Side-chain edits in a minibinder against a halobacterial output domain

The binder covered a patch of helices and loops on the halobacterial output domain-containing protein from Natrialbaceae, where small nonpolar side chains lay among polar and charged ones. What is described here as a structure or an effect on binding was predicted by computation, not measured.

Target sequence: MAQTESVSVQVVRKVADCEGVDPAALQPPLQTVIDTDALDSLFRLGDETTHADGVVEFTYKGYPVTVDSTGRVDVAQPRASNDCTSGETTE

Starting binder, 91 residues: SETLYLEFVNLLNSIVPEVPDYEEFMKELYEIIREARELSEKKMEEIYRMAMKRKAEFKALKSKKEKKKLLKEILRELRKAIKEALKEQNN

The binder's first helix ran across the target's Glu5, Ser6, Val9, Arg13, Pro23, Ala24 and Pro29, while its second and third helices formed salt bridges to target Asp22 and Asp37. All edits were made in the binder, and each mutant was built from and compared with the parent, the best design at that point.

The first mutant combined leucine 4 to phenylalanine, asparagine 13 to tyrosine, serine 14 to tyrosine and lysine 55 to histidine, and was predicted to be a far weaker binder than the parent. No reliable complex emerged. Asn13 had rested on target Pro29, Ser14 had grazed the target, and Leu4 had made no steady contact. Histidine, short and mostly neutral, was probably a poor substitute in Lys55's salt bridge to target Asp37.

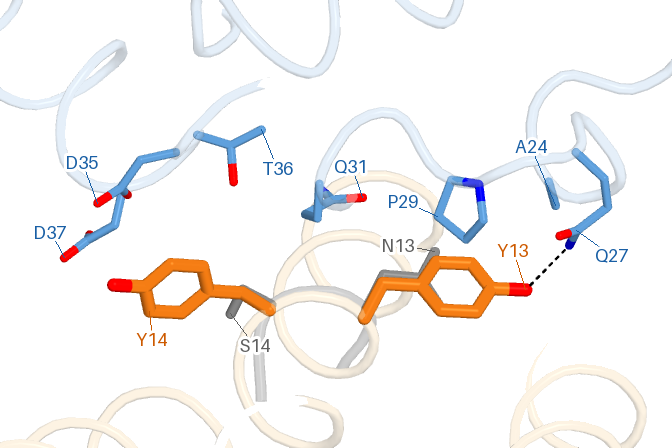
Asparagine 13 and serine 14 to tyrosine near target Pro29, Gln31 and Asp37, with old side chains gray, new ones orange and target residues blue. Throughout, dashed lines are the polar contacts of just the one model drawn; a bond that most other predictions lack is treated as absent in the text.

The computed effect of glutamate 7 to valine with asparagine 10 to glutamine was strongly detrimental, and the binder's placement became uncertain. Both original residues had packed against target Val9. Glu7 had also hydrogen-bonded to the backbone and side chain of target Ser6, which valine's side chain could not do.

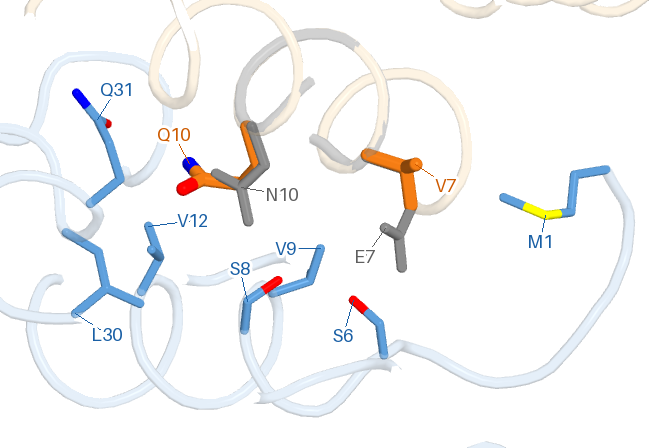
Glutamate 7 to valine and asparagine 10 to glutamine beside target Ser6, Ser8 and Val9.

Leucine 6 to histidine with isoleucine 33 to valine seemed to diminish predicted affinity greatly, leaving no dependable pose. Leu6 had sat against target Val9, Pro23 and Ala24, whereas Ile33 only brushed target Ala24. A polar ring plausibly suited this nonpolar cluster poorly.

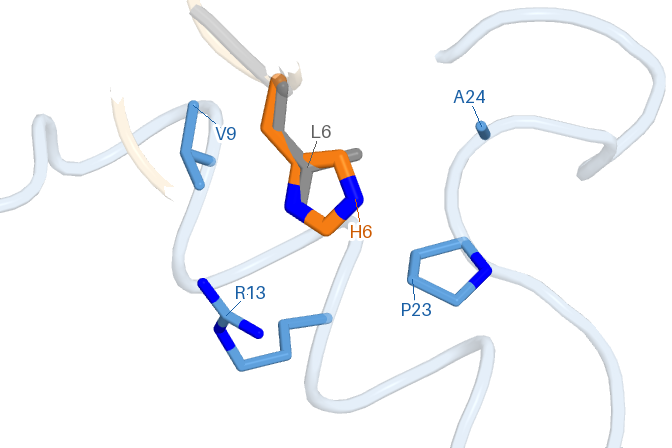
Leucine 6 to histidine, overlaid on the parent's pose, with target Val9, Pro23 and Ala24.

With leucine 6 to threonine and valine 9 to isoleucine, modelled affinity came out far behind the parent's, and the binding geometry was unresolved. The binder's Val9 had only skimmed target Ala24. Threonine, shorter and more polar than leucine, may have left the neighboring nonpolar cluster underfilled.

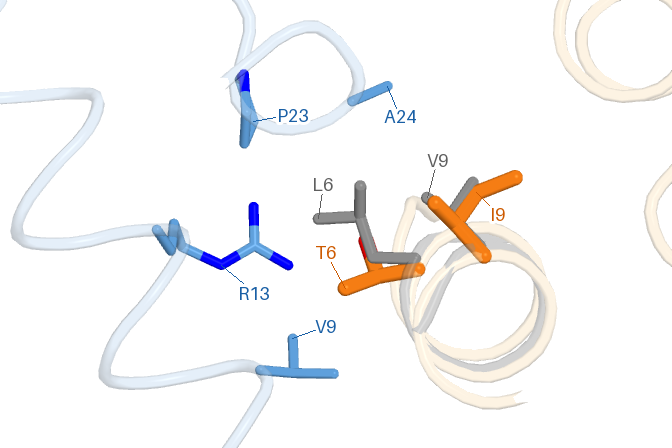
Leucine 6 to threonine and valine 9 to isoleucine, overlaid on the parent's pose, with target Val9, Pro23 and Ala24.

Serine 14 to valine with proline 17 to tyrosine improved predicted affinity, and this mutant became the parent. Val14, like the serine, only lightly touched target Gln31, Thr36 and Asp37. Pro17 had lacked a steady contact, but Tyr17 packed against target Pro29 and Thr32. Aromatic rings pack well on proline, making this a likely contribution, although the edits were not tested separately.

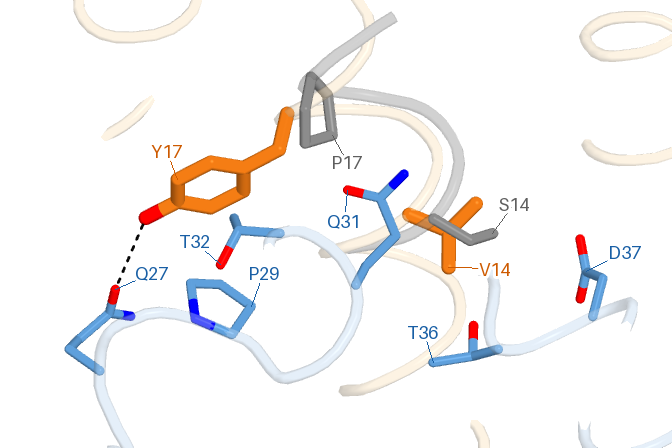
Proline 17 to tyrosine and serine 14 to valine near target Pro29, Gln31 and Thr32.

Under leucine 6 to methionine, asparagine 10 to threonine, arginine 37 to glutamate and lysine 55 to tyrosine, the interface was expected to become much weaker. No trustworthy pose was found. Asn10 made only glancing contacts in this parent, but Leu6 was well packed, and Arg37 and Lys55 paired with target Asp22 and Asp37, respectively. Removing both positive charges, and reversing one, probably contributed.

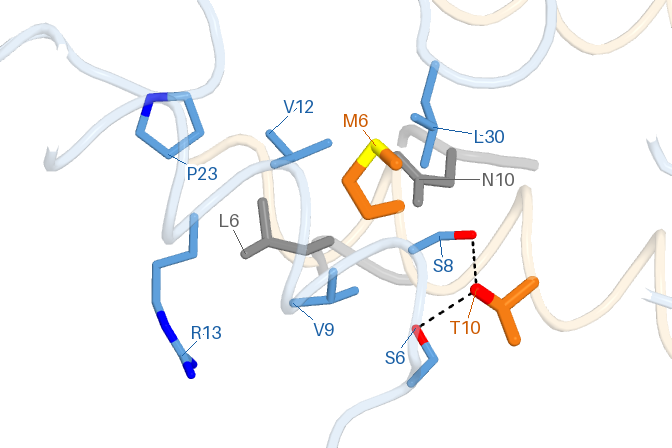
Leucine 6 to methionine and asparagine 10 to threonine beside target Val9, Val12 and Pro23.

The mutant carrying glutamate 2 to arginine and asparagine 13 to glutamine was a weaker binder than the parent in the prediction. Gln13 kept the packing on target Pro29 and added a backbone hydrogen bond with target Gln31, while binder Tyr30 gained a hydrogen bond to target Gln27. These gains did not explain the decline. Arg2, like Glu2, only grazed target Arg13, but the like charges may have repelled each other.

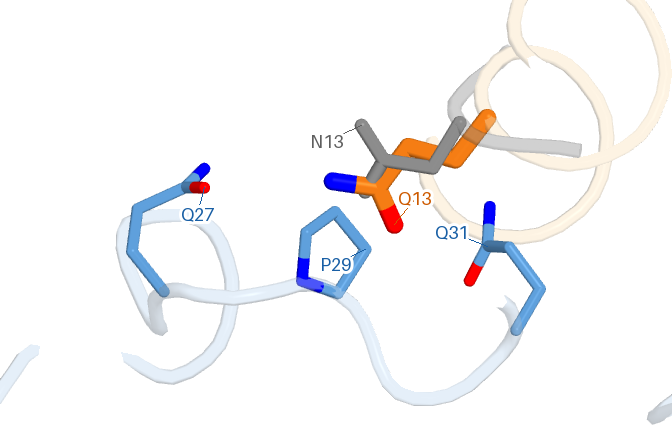
Asparagine 13 to glutamine with target Gln27, Pro29 and Gln31.

For glutamate 2 to arginine, threonine 3 to tyrosine, glutamate 7 to threonine and lysine 55 to tyrosine, the predicted effect on affinity was severely detrimental. The binder could not be placed with confidence. Thr3 had hydrogen-bonded to target Glu5 and Arg13, an arrangement a bulky ring might not reproduce. Glu7's bonds to target Ser6 and Lys55's salt bridge were also at stake, so the cause remained open.

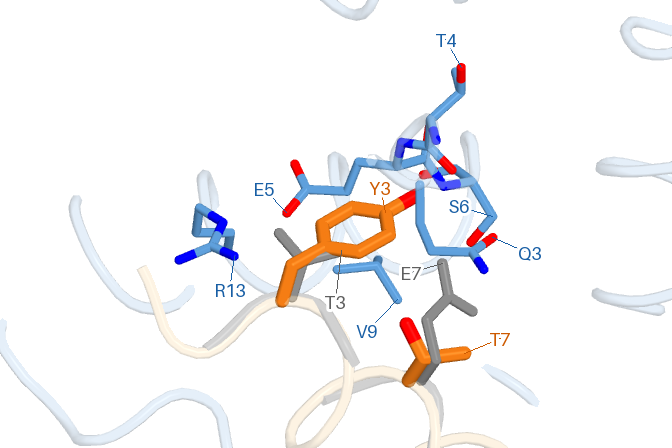
Threonine 3 to tyrosine and glutamate 7 to threonine, overlaid on the parent's pose, with target Glu5, Ser6 and Arg13.

Glutamate 2 to glycine, leucine 6 to valine, asparagine 13 to isoleucine and lysine 55 to valine appeared to reduce computed affinity sharply, with no settled pose. Valine offered less reach than Leu6 toward target Val9, Pro23 and Ala24, and no charge for target Asp37. Glycine and these beta-branched residues also favor helices relatively weakly, which may have added to the loss.

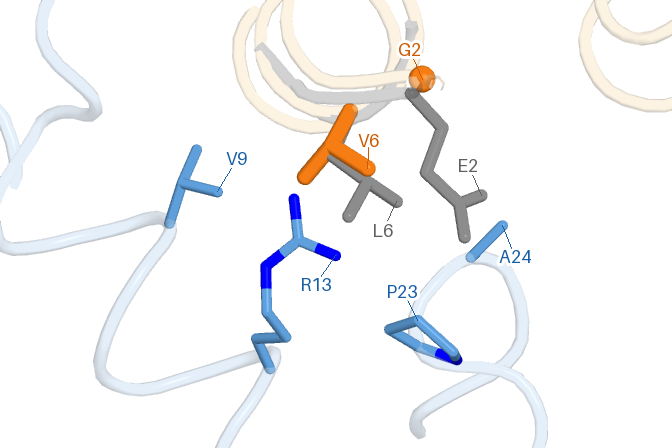
Leucine 6 to valine and glutamate 2 to glycine, overlaid on the parent's pose, with target Val9, Arg13 and Pro23.

After glutamate 2 to tryptophan, threonine 3 to tyrosine, leucine 6 to methionine and glutamate 7 to phenylalanine, predicted affinity fell far behind the parent's. No convincing complex formed. Large aromatics had replaced the residues that hydrogen-bonded to target Glu5, Ser6 and Arg13, possibly crowding this polar edge. Methionine kept position 6 nonpolar, but its own effect could not be separated.

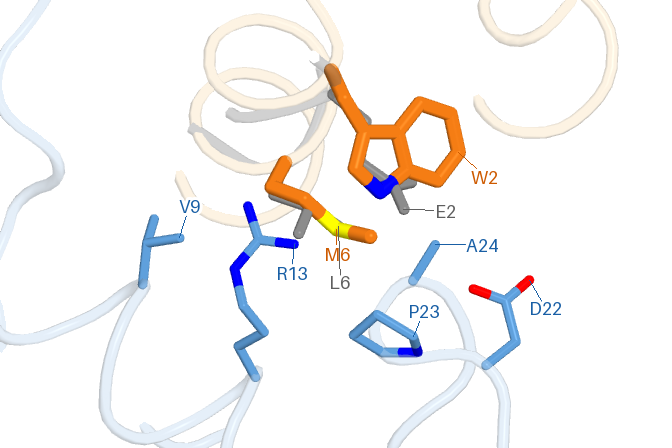
Glutamate 2 to tryptophan and leucine 6 to methionine, overlaid on the parent's pose, with target Val9, Arg13 and Pro23.

Asparagine 10 to leucine, asparagine 13 to glutamine, isoleucine 15 to methionine and methionine 26 to glutamate improved modelled affinity, and all were carried into a new parent. Where Asn10 had only skimmed target Ser8, Val9 and Val12, Leu10 packed against them, plausibly because a nonpolar side chain matched the valines better. Gln13 stayed on target Pro29, and positions 15 and 26 made no steady contact before or after. No edit was isolated, but Gln13's presence here suggested that Arg2 had been the liability in their earlier pairing.

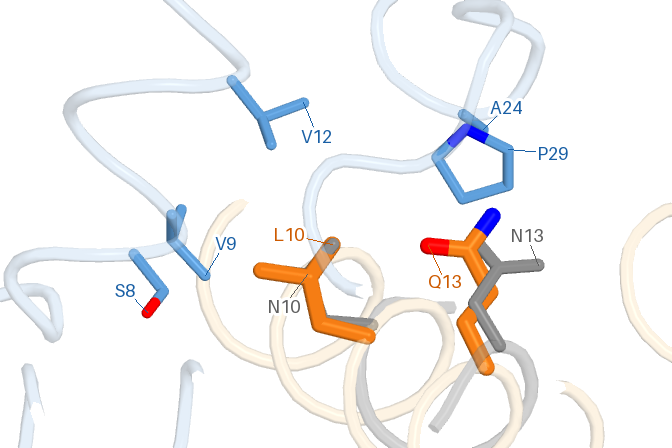
Asparagine 10 to leucine and asparagine 13 to glutamine with target Ser8, Val9, Val12 and Pro29.

Under aspartate 21 to glutamate and tyrosine 30 to phenylalanine, the predicted interface became neither appreciably stronger nor weaker, and the parent was kept. Position 21, in a loop, had no steady target contact with either residue. Tyr30 had hydrogen-bonded to target Gln27, whereas Phe30, lacking the hydroxyl, merely brushed it.

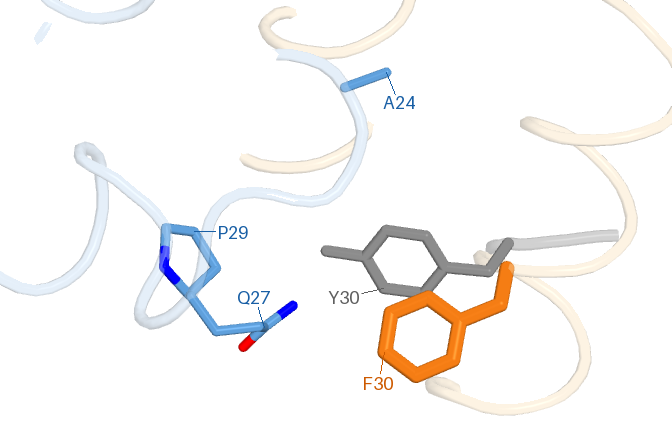
Tyrosine 30 to phenylalanine near target Ala24, Gln27 and Pro29.

Pairing tyrosine 30 to phenylalanine with lysine 42 to glutamate gave a binder computed to be roughly equivalent to the parent, which again stayed. Neither residue at position 42 engaged the target steadily. The hydrogen bond to target Gln27 was lost once more without evident cost, suggesting that it contributed little.

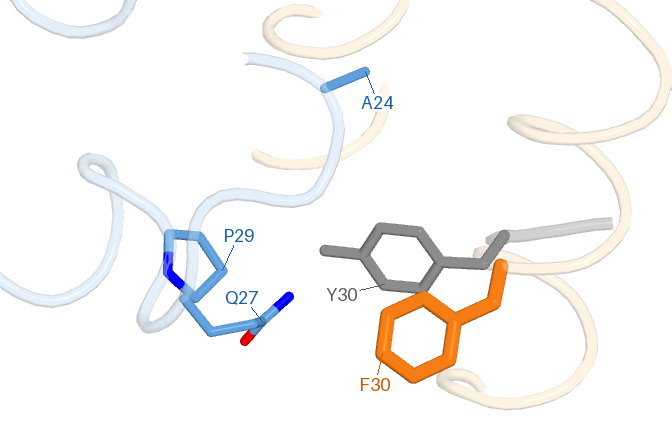
Tyrosine 30 to phenylalanine beside target Gln27, with target Ala24 and Pro29 also drawn.

The expected effect of glutamine 13 to methionine with arginine 37 to serine was highly detrimental. Met13 left target Pro29 and only grazed target Ala24, while Ser37, short and uncharged, lost the salt bridge to target Asp22. Binder Val14, which packed on target Gln31 in this parent, lost that contact too. The interface thus appeared to have loosened at separate places.

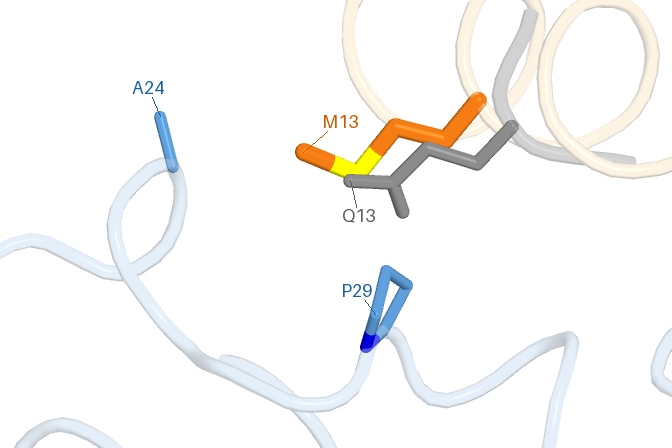
Glutamine 13 to methionine with target Ala24 and Pro29.

Leucine 6 to arginine, leucine 10 to phenylalanine, valine 14 to leucine and isoleucine 33 to phenylalanine seemed to diminish predicted affinity drastically, and no credible pose remained. Arginine brought a charge to the nonpolar cluster of target Val9, Pro23 and Ala24, near target Arg13. The other edits enlarged side chains facing the target and may have overfilled the interface.

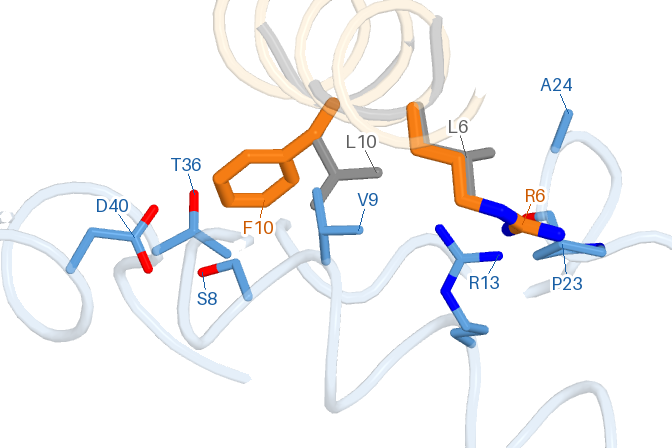
Leucine 10 to phenylalanine and leucine 6 to arginine, overlaid on the parent's pose, with target Val9, Arg13 and Pro23.

With glutamate 2 to aspartate, threonine 3 to alanine, glutamate 7 to leucine and tyrosine 30 to threonine, computed affinity came out far behind the parent's. Asp2 gained a salt bridge to target Arg13, and Ala3 and Leu7 still packed on target Glu5 and Val9, respectively. However, the hydrogen bonds from positions 3 and 7 disappeared, and Thr30 lost touch with target Gln27. Packing and a new charge pair apparently could not compensate.

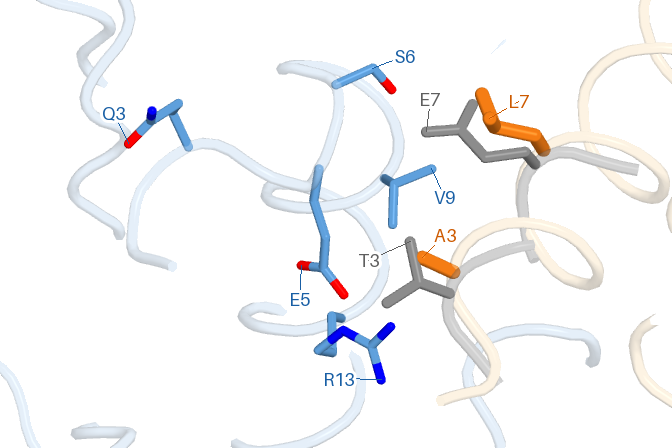
Glutamate 7 to leucine and threonine 3 to alanine with target Glu5, Ser6, Val9 and Arg13.

Glutamate 7 to tyrosine with isoleucine 33 to valine greatly weakened predicted affinity. Tyr7 packed on target Ser6 and Val9 and kept the hydrogen bond to the serine's backbone, but lost the one to its side chain. Binder Leu6 gained packing on target Arg13, and position 33 still only brushed target Ala24. The lost bond may have mattered, but the contacts did not fully explain so large a decline.

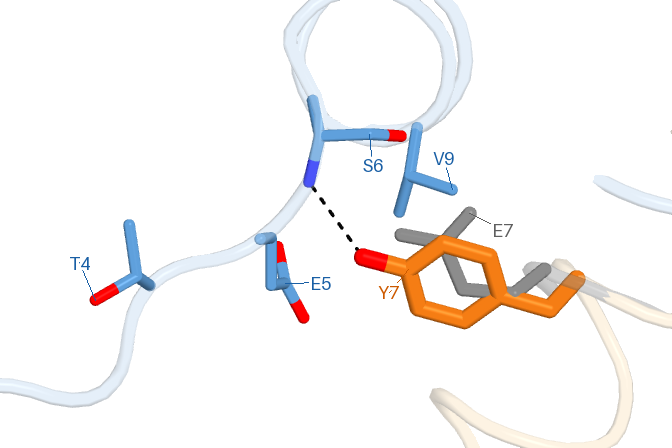
Glutamate 7 to tyrosine with target Glu5, Ser6 and Val9.

The best design overall carried asparagine 10 to leucine, asparagine 13 to glutamine, serine 14 to valine, isoleucine 15 to methionine, proline 17 to tyrosine and methionine 26 to glutamate. It had a confidently modelled interface and was predicted to bind far better than the starting design.

Final binder: SETLYLEFVLLLQVMVYEVPDYEEFEKELYEIIREARELSEKKMEEIYRMAMKRKAEFKALKSKKEKKKLLKEILRELRKAIKEALKEQNN

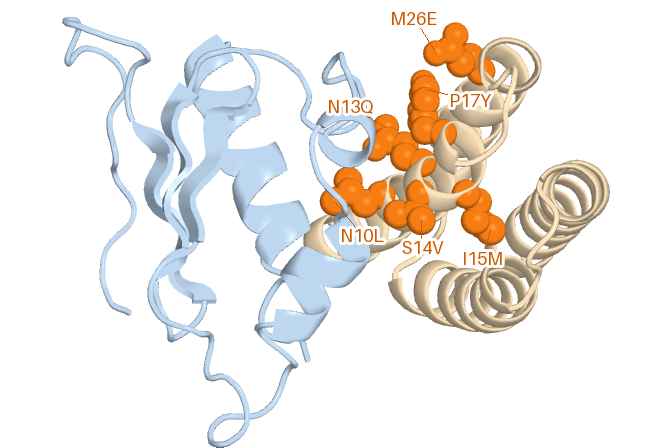
The whole final complex, with the target pale blue, the binder pale orange and side chains that differ from the start as orange spheres.

The predictions favored a binder whose first helix laid nonpolar side chains along the target: Leu6 on target Val9, Pro23 and Ala24, Leu10 on target Ser8, Val9 and Val12, Val14 on target Gln31, and an aromatic Tyr17 on target Pro29 and Thr32. Binder Tyr5 and Val9 covered target Ala24, and Gln13 rested on target Pro29. At the polar edge, they favored a small hydroxyl-bearing Thr3 for target Glu5 and Arg13, and the carboxylate of Glu7 for target Ser6. Long, positive side chains suited the target's acids, with Arg37 facing Asp22, and Lys55 and the untested Lys59 facing Asp37. The hydroxyl of binder Tyr30 appeared dispensable.

Because edits always came in groups, these preferences remained inferences. The predictions argued against replacing binder Leu6 or Glu7, losing the hydrogen bonds of Thr3, removing the charge at position 37 or 55, and placing a positive residue at position 2 beside target Arg13. They favored keeping those anchors while adding nonpolar packing where the helix had made little or no contact.